Client: The target is a bacterial acylphosphatase: MTRKAVLARVSGRVQGVGFRYFTLQSAQKLGVTGYVRNLPDGSVEAFIQGEAGSVEACLVALGRGPSFSHVDRVEITEADIAEDHPTFRIR
The starting nanobody, numbered sequentially, is: QVQLQESGGGSVQAGGSLTLSCAASGYTINIFIMGWFRQAPGKENEGVAAISTRTGSTTYADSVKGRFTISRDNAKDTVYLRMNSLKPEDTAIYYCASLSSPGGSSVYPWYWGQGTQVTVSS

Here is the predicted structure of the unmutated complex.
């Protein structure tokens, strides 16, 4: 139905704990596209796009995080659909 | 501020069921996600289940899929965790948490309840 894109910045104990792989698996399961990468400040950035319900489900998964992470906060910004992301990739 | 109050914890035999509830109060208008985390003795904090207040979308830890169900009552700002087929390894303090932005900004910190004990005997 409705497609959307968001840019999420996840802060906490989120690098070196399998967060990017967790995000990739979640995105593949939900059929969303985009990317995930570590930022120099220790946070993780995820660009997520697709069907609005699937994007929302992906954000809920990221807020929970994988077992060895500790998410303190999530910054969520609406973004435009980017056609140069036909799949979901770790960057 | 958002305040969270858990209830429904207790002791049960393996295979049994419990339902936890969490009531949110205070600045509840900008809650994005509510969820349940748990900490067993000697273990790391684990996210168990979470639900979007916007869409009702849910996520579960692999260890509880098929056994636990998170649900929400919009009229009461309350979430529930129905726990079926409980195992001794589910023994933990369960914390309700909300990912919320009381100021309405794009940044959503987690806020935590005080926790409720769940004990599952063999």
């Amino acid at each position: 139905m409705t497609r959307k894109a968001v840019l999420a910045r996840v802060s906490g104990r989120v690098q070196g704990v399998g967060f990017r792989y967790f995000t990739l698996q979640s995105a593949q399961k939900l059929g969303v596209t985009g990317y995930v990468r570590n930022l120099p400040d220790g946070s993780v950035e995820a660009f997520i796009q697709g069907e609005a319900g699937s994007v929302e489900a992906c954000l809920v998964a990221l807020g929970r995080g994988p077992s060895f992470s500790h998410v303190d906060r999530v910054e969520i910004t609406e973004a435009d659909i980017a056609e140069d992301h036909p799949t979901f990739r770790i960057r | 501020q958002v305040q969270l109050q858990e209830s429904g914890g207790g002791s049960v035999q393996a295979g049994g069921s419990l339902t936890l509830s969490c009531a949110a109060s205070g600045y509840t208008i900008n809650i994005f996600i509510m969820g349940w985390f748990r900490q067993a003795p000697g273990k790391e904090n684990e996210g168990v289940a979470a639900i979007s207040t916007r869409t009702g979308s849910t996520t579960y830890a692999d260890s509880v899929k098929g056994r636990f169900t998170i649900s929400r009552d919009n009229a009461k700002d309350t979430v529930y965790l129905r726990m079926n087929s409980l195992k001794p390894e589910d023994t933990a303090i369960y914390y309700c948490a909300s990912l919320s932005s009381p100021g309405g900004s794009s940044v959503y910190p987690w806020y935590w309840g005080q926790g409720t004990q769940v004990t599952v005997s063999s």

Consultant: All structures and effects on binding here are computed, not measured.

Client: The first trial is I29S in the binder's CDR1, where the isoleucine has no steady target contact. What happens?

Consultant: Computed binding goes up sharply, and this becomes the parent, the design that further edits build on. Serine makes no steady contact either, so the contacts don't explain the gain.

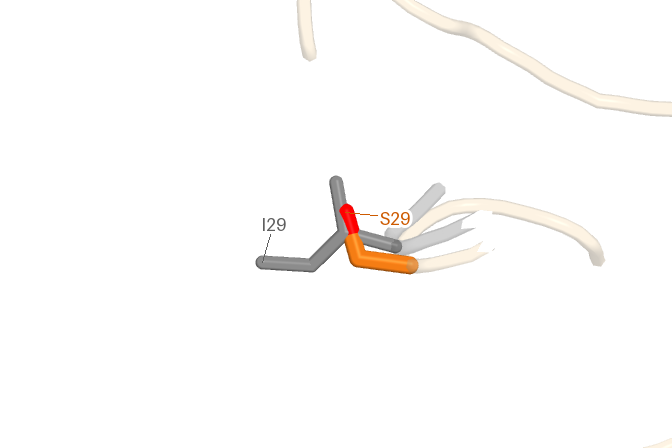
I29S, with the old side chain gray and the new one orange; target residues, blue in close-ups, are too distant to appear. Only one of the repeated predictions is pictured each time, with dashes for its possible hydrogen bonds; the text goes by what most predictions agree on, which may be fewer bonds.

Client: What about F32I+S106Y? F32 rests against target E56, L59 and I76, while S106 in CDR3 pairs backbones with I76.

Consultant: The pair is expected to hurt badly, and no reliable complex emerges. Isoleucine may cover that patch less well than a ring, or tyrosine may crowd the backbone pairing.

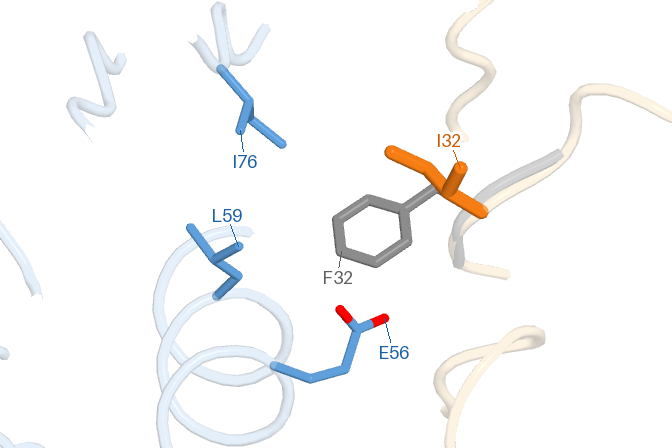
F32I overlaid on the parent's pose, beside target E56, L59 and I76.

Client: And Y108D+W110M in CDR3? Y108 pairs backbones with target V74 and leans on I76. W110 pairs with D72, touches V71 and hydrogen-bonds to the G63 backbone.

Consultant: Computed binding falls steeply, leaving the pose uncertain. Aspartate puts charge beside nonpolar I76, and methionine cannot donate tryptophan's side-chain hydrogen bond; either could matter.

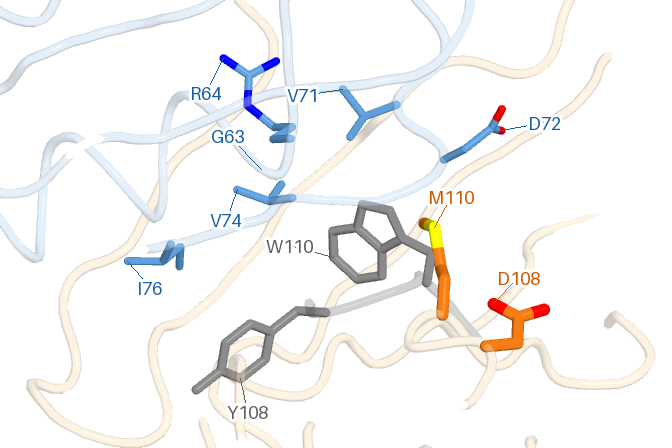
Y108D+W110M overlaid on the parent's pose, near target G63, V71, D72, V74 and I76.

Client: How does S57Y+L99F+Y108N fare? Binder S57 in CDR2 touches the target's A57, L99 in CDR3 touches V74, and Y108 lies against I76.

Consultant: It is predicted to be strongly deleterious, with no dependable binding mode. The added rings may not fit, or the loss of Y108's ring may be responsible.

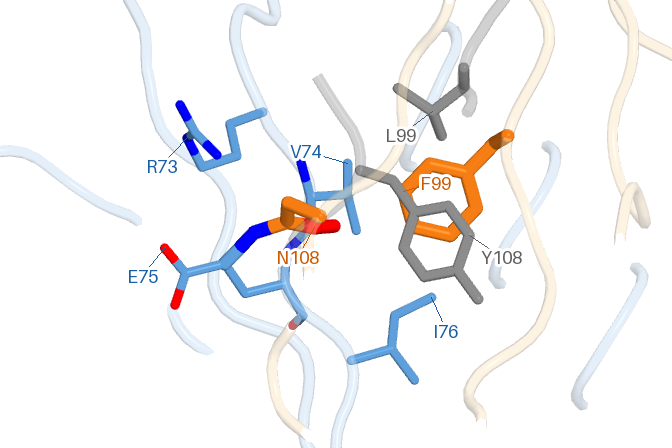
L99F+Y108N beside target R73, V74, E75 and I76.

Client: What does P109Q do? That CDR3 proline only grazes target D72 and R73.

Consultant: It is predicted to be neutral, so the parent stays. Glutamine settles against R73, and binder G47 gains a backbone hydrogen bond to target R64, without a clear benefit.

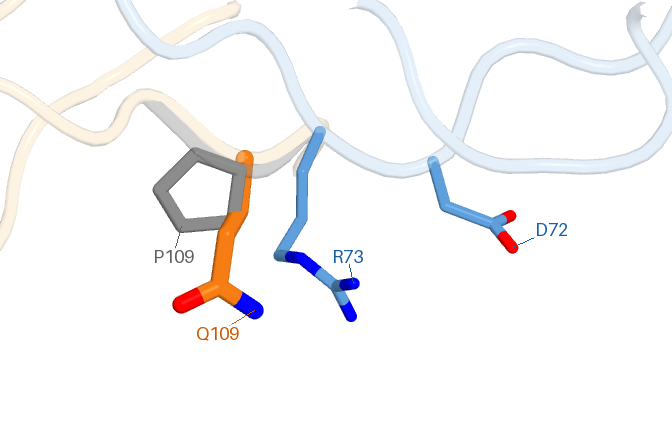
P109Q beside target D72 and R73.

Client: Take I51M+S106D+Y108L. I51 in CDR2 brushes target V60, while S106 and Y108 pair with the target strand at I76 and V74.

Consultant: This is expected to hurt considerably. Both backbone pairings survive, but leucine loses tyrosine's packing on I76, and binder R54 ends up near the like-charged target K4. Aspartate also sits close to acidic target E75. Backbone pairing alone seems insufficient.

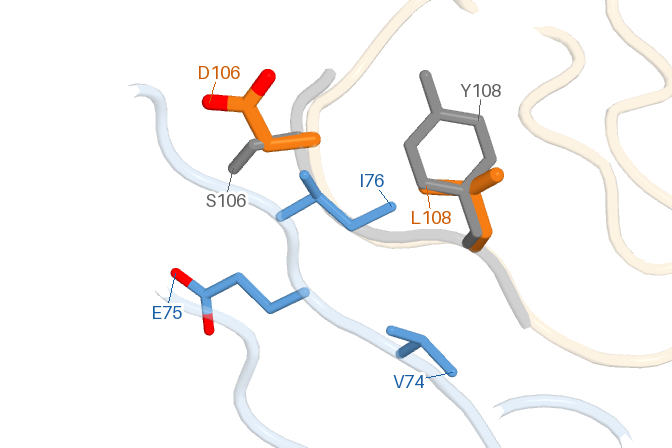
S106D+Y108L beside target V74, E75 and I76.

Client: What of A50G+S52M+S106T? In CDR2, A50 skims target V60 and R64, and S52 hydrogen-bonds to E56. S106 pairs with I76.

Consultant: Computed binding drops a long way, and the binder cannot be placed reliably. Methionine is larger than serine and lacks its hydroxyl, but the other edits may share the blame.

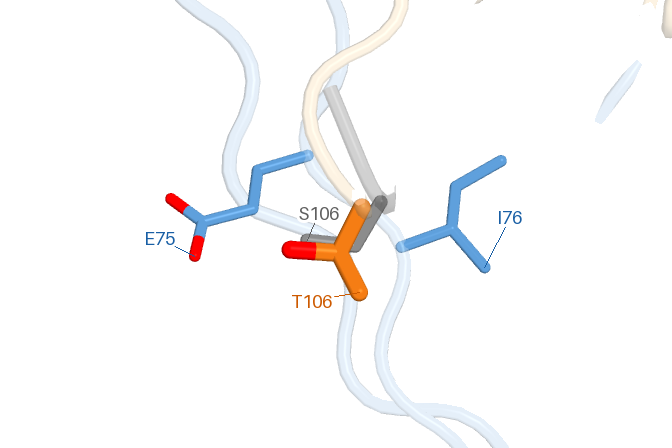
S106T beside target E75 and I76.

Client: And S106W+W110L? S106 holds the target backbone at I76, and W110 bridges helix residue G63 and strand residues V71 and D72.

Consultant: The prediction is strongly deleterious, without a trustworthy pose. Leucine has no side-chain donor for G63, and tryptophan may be too bulky at 106.

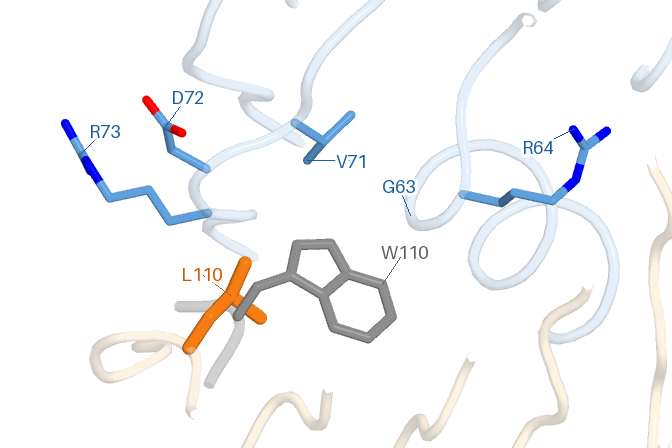
W110L overlaid on the parent's pose, near target G63, R64, V71 and D72.

Client: How about S57A+S106N+P109Q? Binder S57 touches target A57, S106 pairs with I76, and P109 has only glancing contact with D72 and R73.

Consultant: These are expected to help, and all three enter the parent. N106 keeps the pairing, packs against I76, and adds hydrogen bonds to its backbone and to target T77. Alanine retains the A57 contact, and Q109 touches R73. The asparagine amide is the likeliest contributor, since P109Q alone is predicted neutral, but it isn't isolated from S57A.

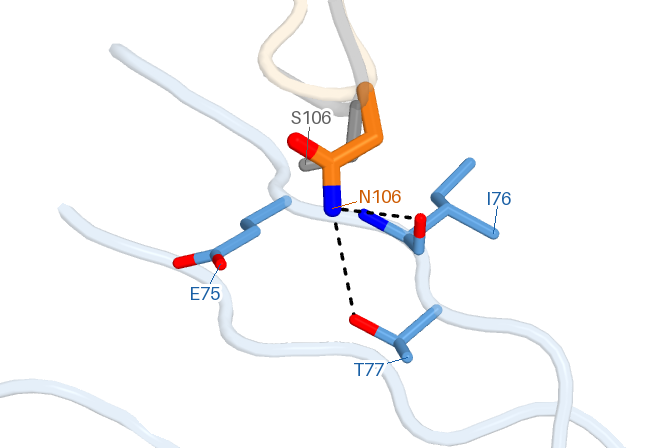
S106N beside target E75, I76 and T77.

Client: From there, what about S52T+N106D? S52 hydrogen-bonds to target E56, and N106 to I76 and T77.

Consultant: Computed binding goes down heavily, and the pose becomes doubtful. Aspartate trades the amide's donor for a negative charge, which probably suits a backbone carbonyl poorly. Threonine's extra methyl might also crowd E56.

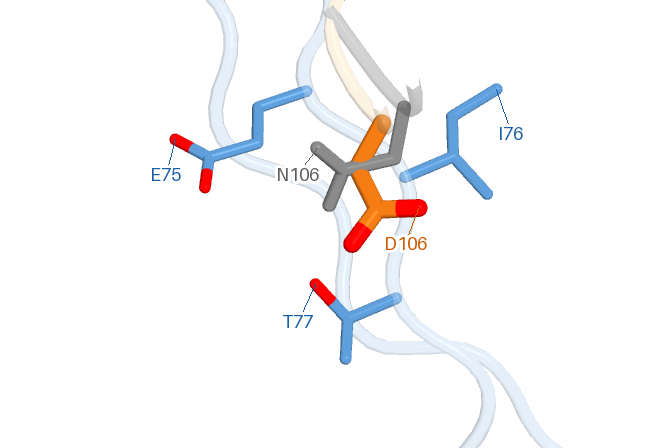
N106D beside target E75, I76 and T77.

Client: Now S105T+W110R, both in CDR3. S105 has no steady target contact; W110 engages G63, V71 and D72.

Consultant: The pair is predicted to be beneficial and becomes the parent. R110 hydrogen-bonds to the backbones of both G63 and V71, and pairs and packs with D72. Binder E44 gains contact with target F68, while Q109 leaves R73. T105 has no steady contact, so arginine's ability to donate several hydrogen bonds is the likelier explanation, though neither edit is tested alone.

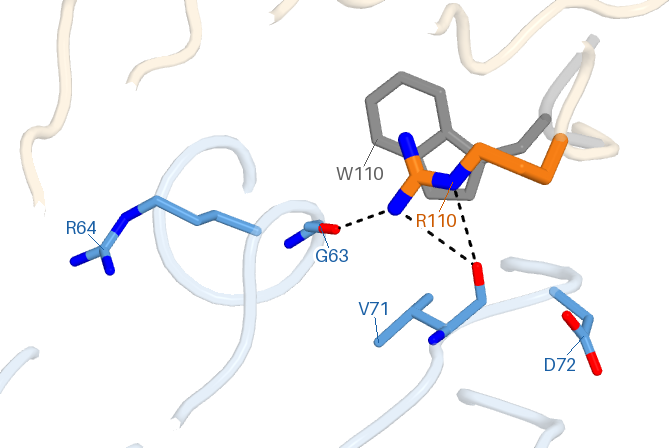
W110R beside target G63, R64, V71 and D72.

Client: What does F32Y do? The phenylalanine covers target E56, L59 and I76.

Consultant: Computed binding barely moves, and the parent keeps F32. Tyrosine stays on I76 and hydrogen-bonds to E56, but loses L59, while binder S52 lets go of E56. It looks like one hydrogen bond traded for another.

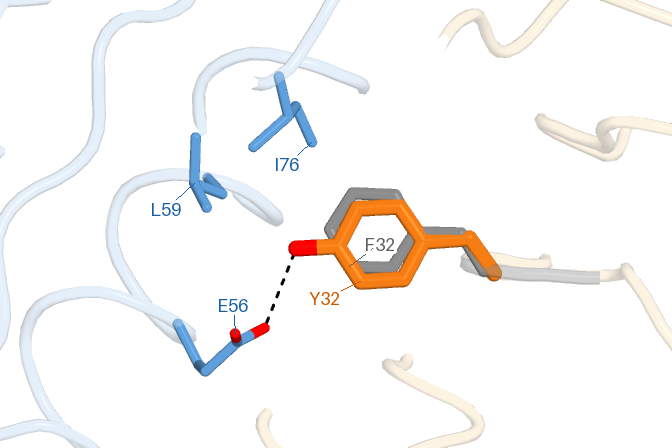
F32Y beside target E56, L59 and I76.

Client: And F32L+I33Y+V107R? F32 covers that same patch, its neighbor I33 sits on target V60, and V107 in CDR3 lies against R73 and E75.

Consultant: A large drop in binding is predicted. Y33 adds hydrogen bonds to the G63 and R64 backbones, but L32 retains only I76, R107 retains only E75, and binder S52 loses E56. The lost contacts plausibly outweigh the new ones.

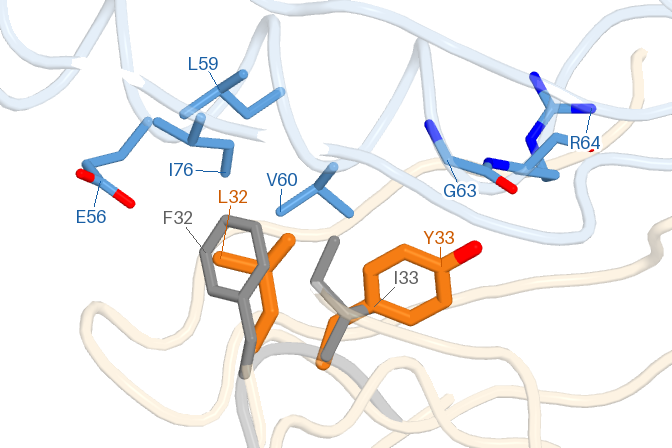
F32L+I33Y near target E56, L59, V60, G63, R64 and I76.

Client: What about I33Q+L99E+R110N? I33 touches target V60, L99 touches G63 and V74, and R110 bonds to G63, V71 and D72.

Consultant: This is expected to hurt severely, and no convincing complex forms. Polar side chains probably suit the two valines poorly, and asparagine lacks arginine's reach.

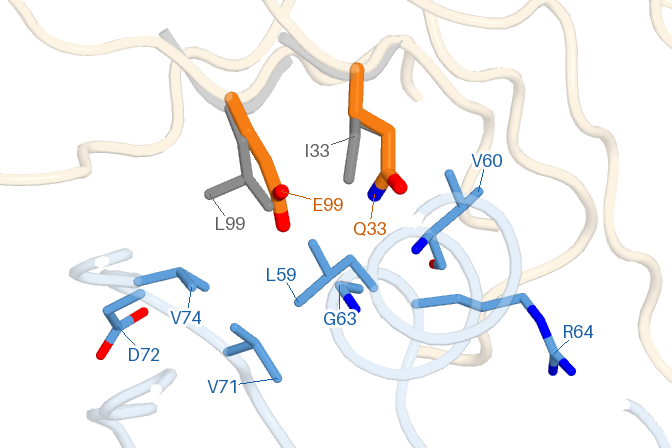
I33Q+L99E overlaid on the parent's pose, near target V60, G63 and V74.

Client: How does I33M+T58V+V107G fare? I33 rests on target V60, T58 in CDR2 grazes it, and V107 contacts R73 and E75.

Consultant: It is predicted to be neutral and isn't kept. M33 covers V60 and G63, V58 has no steady contact, and G107 only brushes the strand. Either V107's packing matters little, or gains elsewhere offset its loss.

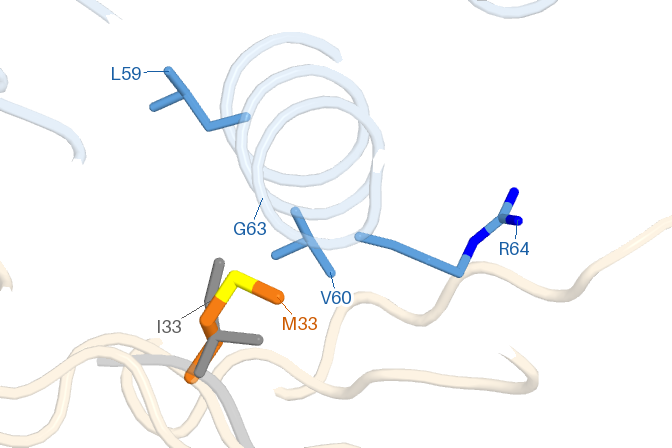
I33M near target L59, V60, G63 and R64.

Client: And A50L alone? The alanine hardly reaches target V60.

Consultant: Computed binding stays about level, so the parent stands. Leucine reaches G63 and R64, but binder W112 loses target H70. There seems to be room here, with little net reward for filling it.

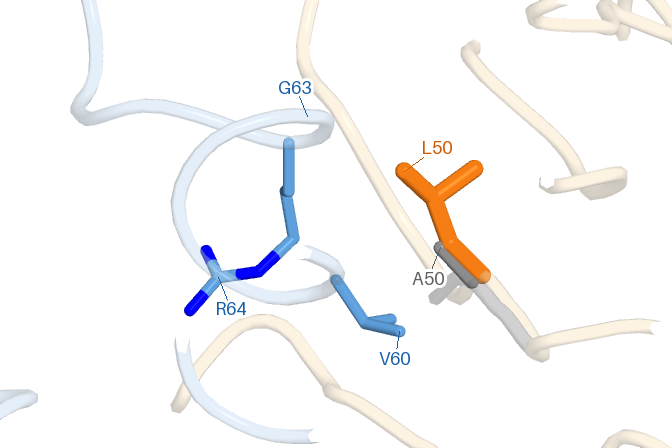
A50L beside target V60, G63 and R64.

Client: What about A50S+R54K+N106D? A50 and R54 in CDR2 lightly touch target V60 and E56, respectively, while N106 bonds to I76 and T77.

Consultant: The set is predicted to be strongly deleterious. S50 and K54 remain marginal, and binder S52 packs less against E56. D106 keeps the backbone pairing but loses both additional hydrogen bonds, making it the main suspect.

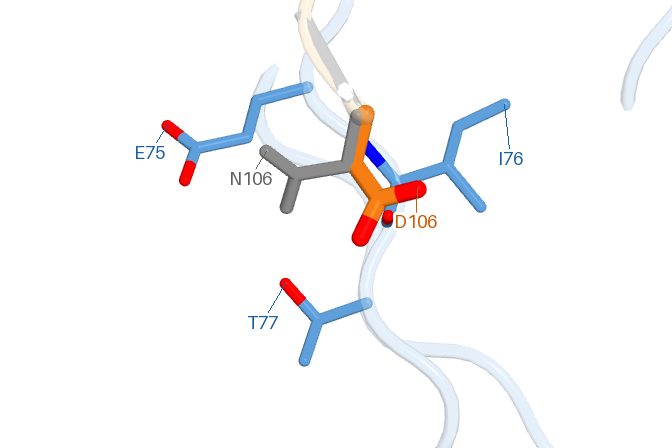
N106D beside target E75, I76 and T77.

Client: And S101R+N106T+V107I in CDR3? S101 has no steady target contact, N106 holds I76 and T77, and V107 touches R73 and E75.

Consultant: Computed binding goes down, though less steeply. R101 finds no steady partner, and I107 keeps valine's contacts. T106 merely brushes the strand, so the lost asparagine hydrogen bonds probably account for the decline.

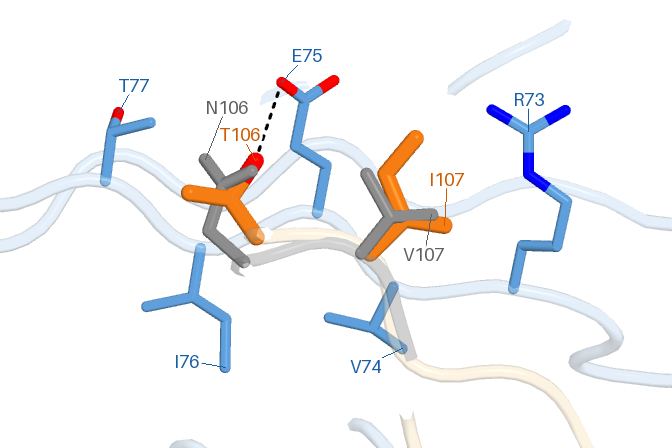
N106T+V107I beside target R73, V74, E75, I76 and T77.

Client: Which design is best overall?

Consultant: The one carrying I29S+S57A+S105T+S106N+P109Q+W110R, with a confidently modelled interface and much better predicted binding than the start: QVQLQESGGGSVQAGGSLTLSCAASGYTSNIFIMGWFRQAPGKENEGVAAISTRTGATTYADSVKGRFTISRDNAKDTVYLRMNSLKPEDTAIYYCASLSSPGGTNVYQRYWGQGTQVTVSS

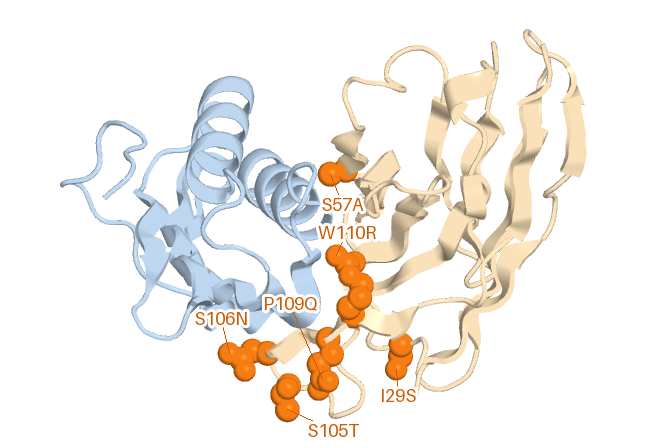
The final complex, with the target pale blue, the binder pale orange and the changed side chains as orange spheres.

Client: So what does this target want from a binder?

Consultant: The predictions favor CDR3 pairing with the target strand at D72, V74 and I76, through binder positions 110, 108 and 106. They favor side chains that add hydrogen bonds there, asparagine at 106 and arginine at 110, with tyrosine at 108 covering I76.

Against the target's helix and the adjoining strand, they favor an aromatic ring at binder 32 and nonpolar residues at 33 and 99, facing V60 and V74. S52 and T59 supply hydrogen bonds to target E56 and R64. Serine at 29 is strongly favored despite having no steady contact.

They disfavor aspartate, threonine or large rings at 106, replacing Y108, and nonpolar side chains without a donor at 110. Those warnings all come from combined edits, so the blame on any single position remains an inference.